# An antibody Fv against a DUF4274 domain-containing protein from Actinomycetes

Target: MHCDDEEFEQLRLLDRLRRDNPVLTAWLTRHSNAFPAWTSRHKGVWDFSLDSLDRLETLVRAAYPGYDEARDGEDGDLLPVAAWYLGEVHNRHFGTSWQYHPDSPTAAGPRIRPFVMPPWERIFDYEDEDGIEDDARPMFTPMEALYRLFVPGTPPLRDGSPYEPTA

Starting Fv (heavy chain HC, light chain LC, each numbered sequentially): VH: EVQLVESGGGLVQPKGSLKLSCAASGFTFSKYWMNWVRQAPGKGLEWVARIYDKKLSYATYYADSVKDRFTISRDDSQSMLYLQMNNLKTEDTAMYYCVRESPKYPDYTPIEVLDYWGQGTLVTVSA VL: DIQMTQSTSSLSASLGDRVTISCRASQDIYGYLNWYQQKPDGTVKVLIYYTSKLHSGVPSRFSGSGSGTDYSLTISNLEQEDIATYFCQQSFELPLTFGGGTKLEIK

The predicted pose of the binder on its target:
Amino acid sequence: MHCDDEEFEQLRLLDRLRRDNPVLTAWLTRHSNAFPAWTSRHKGVWDFSLDSLDRLETLVRAAYPGYDEARDGEDGDLLPVAAWYLGEVHNRHFGTSWQYHPDSPTAAGPRIRPFVMPPWERIFDYEDEDGIEDDARPMFTPMEALYRLFVPGTPPLRDGSPYEPTA
Amino acid sequence: EVQLVESGGGLVQPKGSLKLSCAASGFTFSKYWMNWVRQAPGKGLEWVARIYDKKLSYATYYADSVKDRFTISRDDSQSMLYLQMNNLKTEDTAMYYCVRESPKYPDYTPIEVLDYWGQGTLVTVSA
Amino acid sequence: DIQMTQSTSSLSASLGDRVTISCRASQDIYGYLNWYQQKPDGTVKVLIYYTSKLHSGVPSRFSGSGSGTDYSLTISNLEQEDIATYFCQQSFELPLTFGGGTKLEIK
């Protein structure tokens, strides 16, 4: 099911704007550059494997006593690079890529919340029951996933992805 | 069109058993988390149980009021959801709803929403 | 467990009125709050998710707001079809929990 051609083109253009966003590029550069020093402060095997997500979960759970404290730490030294790492693991294992929405809310949470999403070419795999009226591809927001580790009933980071692994 | 059709309700004596079924159509059943929610006569809604999809190994969770007595299960090949109810009590008397749970991403925040509900099947537990 | 309280169990209003239904959580639920409509025949539909987002097909006269522990559903320009019971529900953590419901009648 398709919206009309003009509406579908608007979704495609928004997808490109989210992928090619300069704020996103700066955020990615900042945290990829910070990663080596971060691994020196947080010893472990950081090889972008799914197994390393168990180590990341242990690190984050040890750093905060609860949900509110983790949310308060989203602009600190640990969580921004951890979020970048988690998203990079997703990209490698699920075929996602980074996006940033220009109108992202900045209330009490993180000011910049990049997310990962399957590529545009797979949009028809995620059609809503009402058809394609909006972009229905699942979004995974690494920062949100990290502080939700402190919510009872949350699956482990290793199992918390809305995606199926790529080969 | 999403459809959820419950069946298997009826009259049962305390300590008895009953198995509810829900036939799903109009969507890819295996991709969604499924729930049972109940409503006692003249009362509000009470969440009963959730079963996850295959990705989360069909993990199950239960309300304390039904834990160890009720078992939620699914058959993805037939698009069926089930609720096995054992050791029934009069307080289990309710309309039982089959409910689909869908992820939404408002403001890039994932939230699960009970977005489609069946018409319900009535279970009456009385001596 | 998070308890959800709708302090008004029943409410009467006239056609065209603006009606506000309140919901309080026993702890912060960070906007993870949904609203459901149950018609007299028992049919249940989601109206609003994540505090304020309208589900597909829901009329714009429905709106939601709130934060922290205090949330509300507003129906502007009340219509006959709005006769129903309205439930809030938190989706922050398991077990999922509902408010007691607010039955809306039109005078």

All structures and binding effects here are computed, not measured in a laboratory.

## The heavy- and light-chain loops

What do HC K55->I, HC T109->I and LC L94->G do to the modelled interaction?

Result: They tighten it, making this design the incumbent, the best so far. In CDR-H2, HC I55 trades backbone hydrogen bonds for packing on target P162, Y163 and E164. In CDR-H3, HC I109 rests against target E144, which threonine only grazed. LC G94 gives up a marginal contact. No single replacement can be credited.

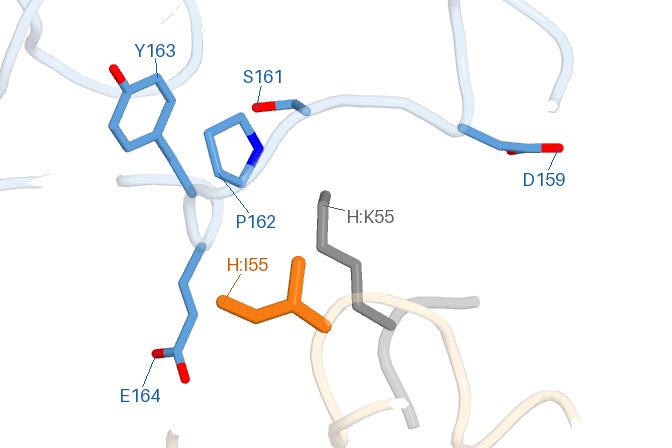
HC K55->I near target S161 to E164, with the old side chain gray, the new one orange and the target blue. Only one of the repeated predictions is pictured each time, with dashes for its possible hydrogen bonds; some don't hold up in repeat predictions, and the text doesn't count them.

Is a design with HC I109->R and LC F92->L predicted to bind more tightly than the incumbent?

Result: No, far more weakly, and no reliable pose emerges. Leucine may not fill the space LC F92 occupies against target Y67 and V151, while arginine brings positive charge near target R148.

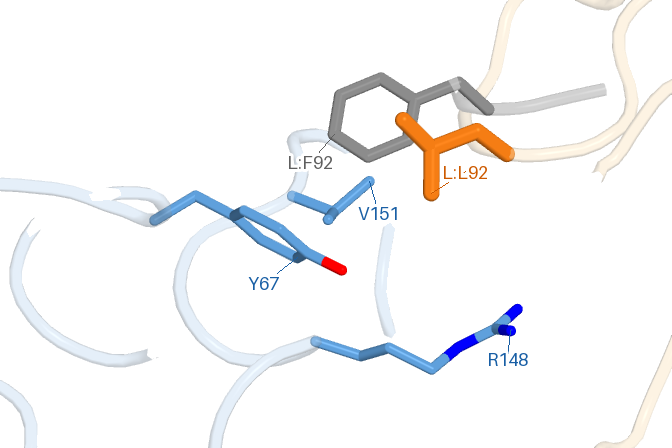
LC F92->L beside target Y67, R148 and V151.

Should HC Y108->G with LC Y32->H count as a predicted gain of binding?

Result: No, as a large loss, with placement uncertain. Glycine removes the ring lying against target H101, F115 and M139. The shorter histidine may miss LC Y32's hydrogen bond to target E144.

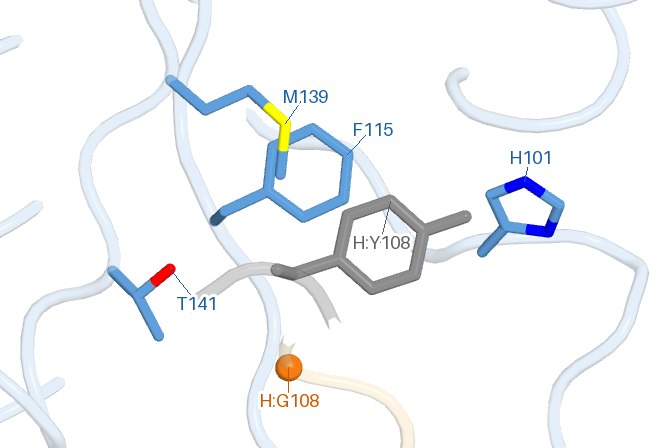
HC Y108->G beside target H101, F115, M139 and T141.

How do HC I109->Y and LC S56->Y affect the computed interaction?

Result: It tightens, and both are carried forward. The pose shifts. Where isoleucine packed only on target E144, HC Y109 also covers F140, T141, A145 and R148, suggesting that a broad ring suits this surface. LC Y56 reaches target E133, where serine had no lasting contact, so either may contribute.

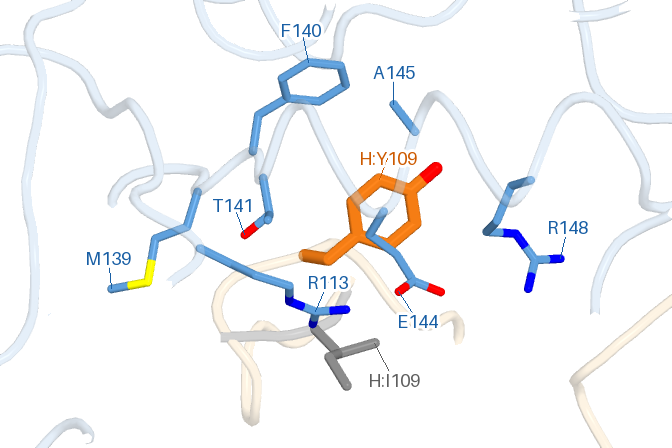
HC I109->Y among target F140, T141, E144, A145 and R148.

## The aromatic contacts

Do HC P110->Y, LC Y56->N and LC F92->Y give tighter predicted binding?

Result: No, it is much weaker, without a dependable pose. Losing HC P110 may loosen CDR-H3, asparagine removes the ring on target E133, and the added hydroxyl at LC 92 may fit poorly by target Y67 and V151.

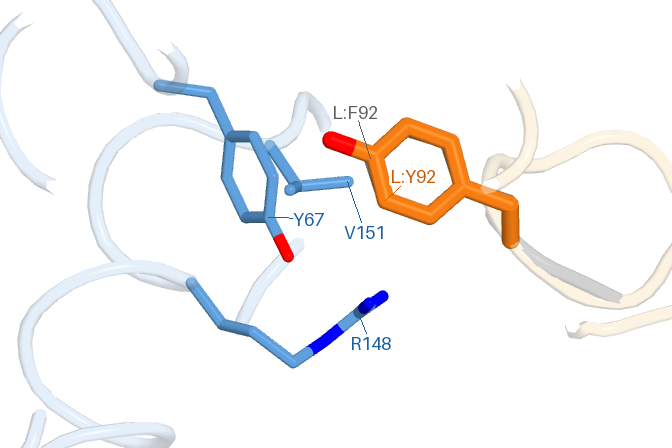
LC F92->Y, overlaid on the earlier pose, beside target Y67, R148 and V151.

Is HC Y105->N with LC Y56->A expected to gain binding?

Result: No, it loses heavily and cannot be placed with confidence. HC Y105 packs on target P138 and M139, a nonpolar patch that probably suits a ring better than a small amide. Alanine also removes the ring at LC 56.

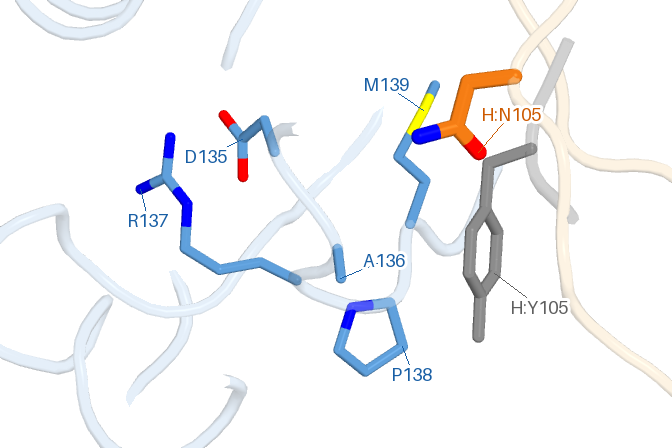
HC Y105->N beside target P138 and M139.

What happens to the modelled interaction with HC D107->K and LC Y30->F?

Result: It loosens sharply, leaving the pose in doubt. HC D107 forms a salt bridge with target R113, which lysine would likely repel. Phenylalanine keeps the ring that lies on target Y67 and R71 but cannot hydrogen-bond to D68.

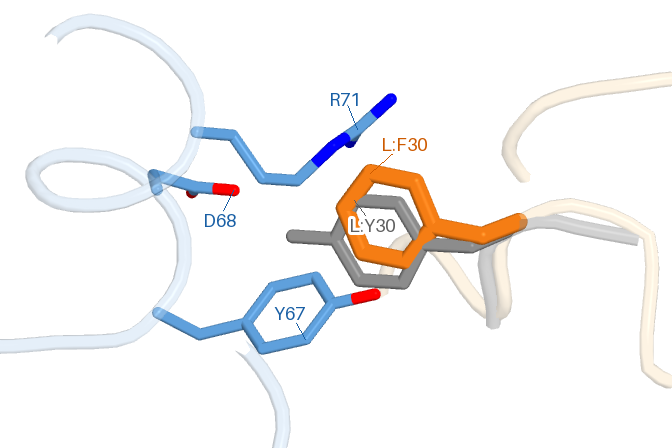
LC Y30->F, overlaid on the earlier pose, beside target Y67, D68 and R71.

With HC Y105->G, LC Y30->F and LC F92->G, is binding predicted to be tighter?

Result: No, far weaker, with no trustworthy pose. The glycines strip rings from two separate target patches, P138/M139 and Y67/V151, and the hydroxyl that bonds to target D68 goes too.

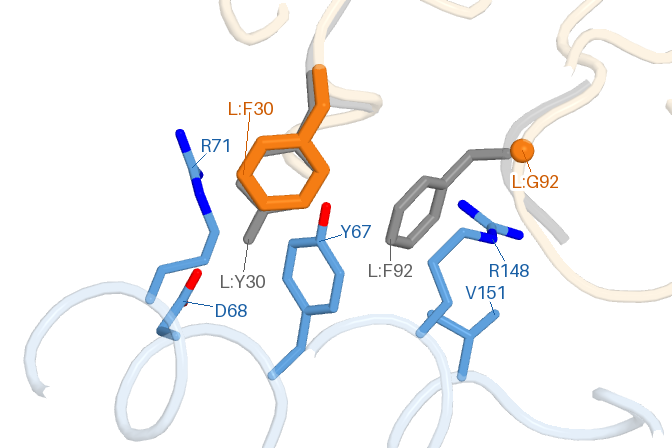
LC Y30->F and LC F92->G, overlaid on the earlier pose, near target Y67, D68, R71, R148 and V151.

Do HC F27->R and HC Y108->D amount to a computed gain?

Result: No, to a large loss, and the arrangement is unresolved. Aspartate puts a charge where tyrosine meets the nonpolar target F115 and M139. HC F27 only brushes target E129, though replacing it might disturb CDR-H1.

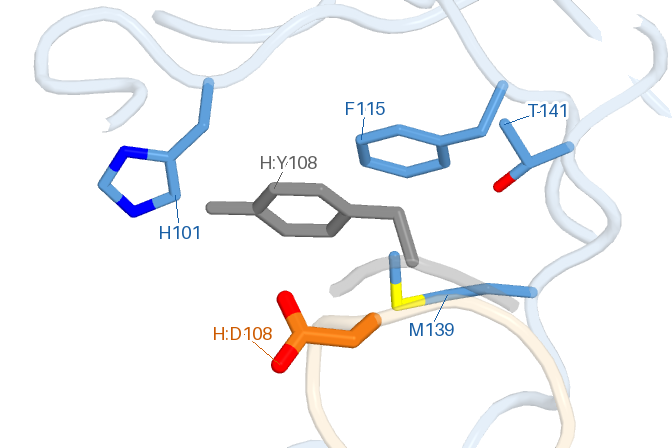
HC Y108->D beside target H101, F115, M139 and T141.

## CDR-H3 and its surroundings

What do HC I55->K and HC D107->E do to the predicted interaction?

Result: They tighten it, and this design becomes the incumbent. The restored lysine again hydrogen-bonds to the backbone of target S161 and Y163, so isoleucine may never have been the useful part of the first design. HC E107 lacks the salt bridge to target R113, but its backbone bonds to target T141. Elsewhere, HC T28 gains a hydrogen bond to target E129 and HC R100 a salt bridge to target D130, although HC D115 brings a like charge close by. LC Y56 leaves target E133.

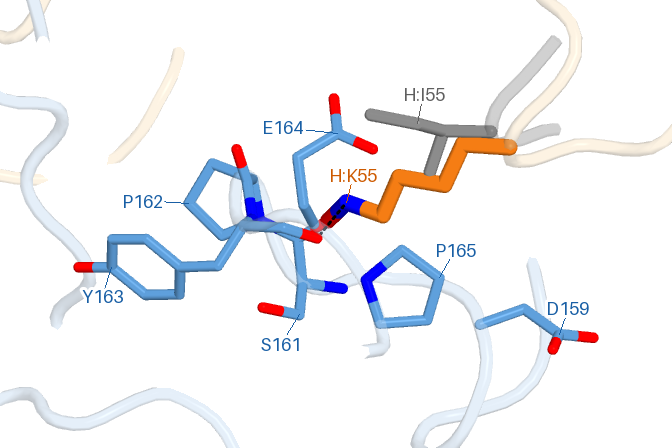
HC I55->K near target S161, P162, Y163 and E164.

Is a design with HC Y105->N and HC Y109->I expected to bind more tightly?

Result: No, much more weakly, with no clear pose. The rings on target P138/M139 and F140 to R148 both go. Isoleucine served in an earlier incumbent, so suspicion leans toward the asparagine, though neither is tested alone.

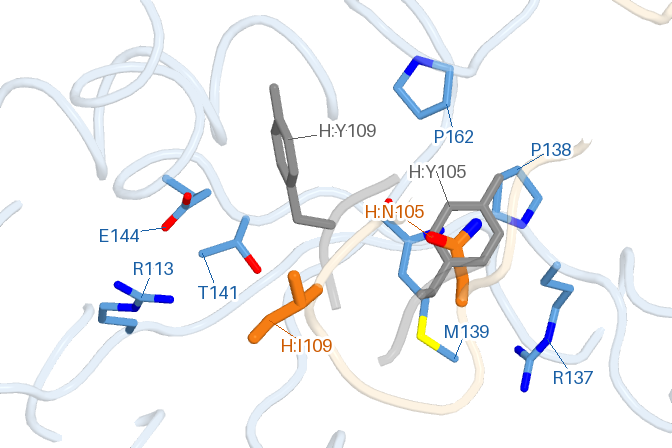
HC Y109->I and HC Y105->N, overlaid on the earlier pose, near target P138, M139, T141 and E144.

Should HC P110->Q with LC S52->D be considered a predicted gain?

Result: No, binding drops steeply. Proline packs on target P162, whereas glutamine hardly reaches it. Backbone bonds to target F140 and T141 and the HC R100 salt bridge to target D130 are lost, perhaps because proline shapes the loop. LC 52 has no stable contact before or after, so contacts leave its role unexplained.

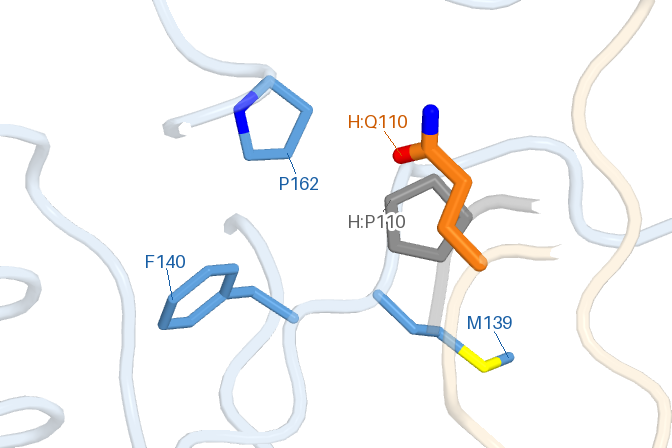
HC P110->Q near target M139, F140 and P162.

How does the modelled interaction respond to HC P110->Q and HC Y116->R?

Result: It loosens. HC R116 turns packing on target D130 into a salt bridge, and HC R100 pairs with target E129. But glutamine again only skims target P162, and hydrogen bonds from HC T28 and HC E107 disappear. The new charge pairs apparently do not compensate.

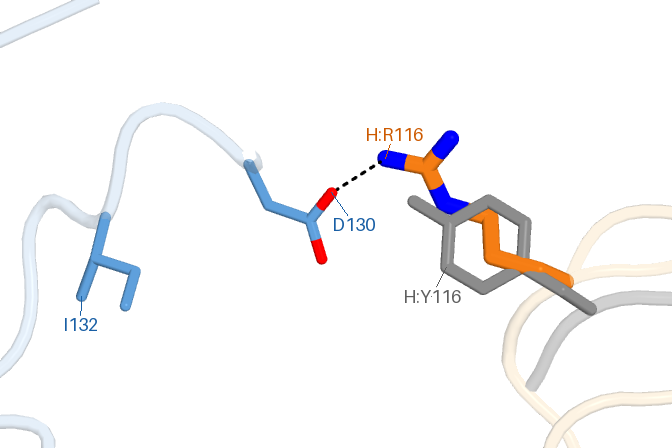
HC Y116->R beside target D130 and I132.

Do HC Y105->N, HC Y109->I and HC P110->Q together tighten computed binding?

Result: No, they weaken it greatly, and the pose is unreliable. CDR-H3 gives up two packing rings and its proline, combining replacements from designs that already fared poorly.

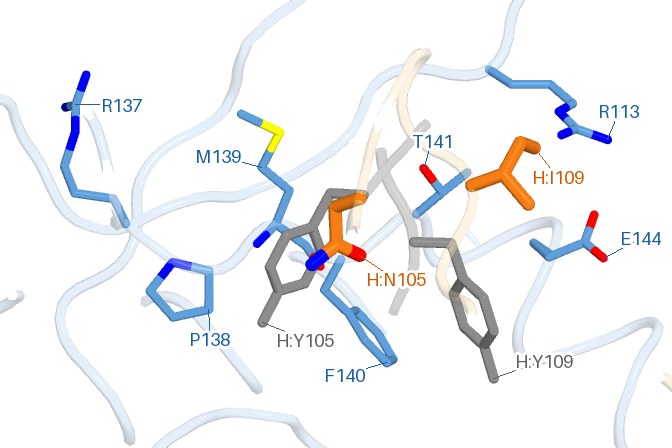
HC Y109->I and HC Y105->N, overlaid on the earlier pose, near target P138, M139, F140 and E144.

## What the target wants

The best design is the last incumbent, carrying HC D107->E, HC T109->Y, LC S56->Y and LC L94->G. It is predicted to bind far better than the start, with a confidently modelled interface.

Final sequence: VH: EVQLVESGGGLVQPKGSLKLSCAASGFTFSKYWMNWVRQAPGKGLEWVARIYDKKLSYATYYADSVKDRFTISRDDSQSMLYLQMNNLKTEDTAMYYCVRESPKYPEYYPIEVLDYWGQGTLVTVSA VL: DIQMTQSTSSLSASLGDRVTISCRASQDIYGYLNWYQQKPDGTVKVLIYYTSKLHYGVPSRFSGSGSGTDYSLTISNLEQEDIATYFCQQSFEGPLTFGGGTKLEIK

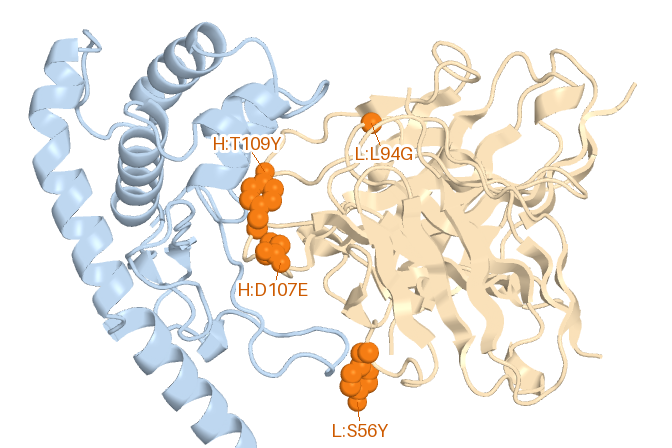
The final complex, target pale blue and binder pale orange, with side chains that differ from the start as orange spheres.

The predictions favor an aromatic CDR-H3: HC Y105 on target P138 and M139, HC Y108 on target H101, F115 and M139, and HC Y109 across target F140 to R148. They favor an acid at HC 107 and proline at HC 110, with the loop's backbone bonded to target F140 and T141.

In the light chain, they favor LC F92 against target Y67 and V151, and tyrosines at LC 30 and LC 32 that hydrogen-bond to target D68 and E144. LC Y56 ends up on target I132. Polar contacts complete the interface: HC K55 to the target backbone, HC T28 to target E129 and HC R100 to target D130.

The predictions argue against shrinking or charging the interface rings, putting lysine near target R113, or replacing HC P110. Since every design changes several residues, each preference is an inference.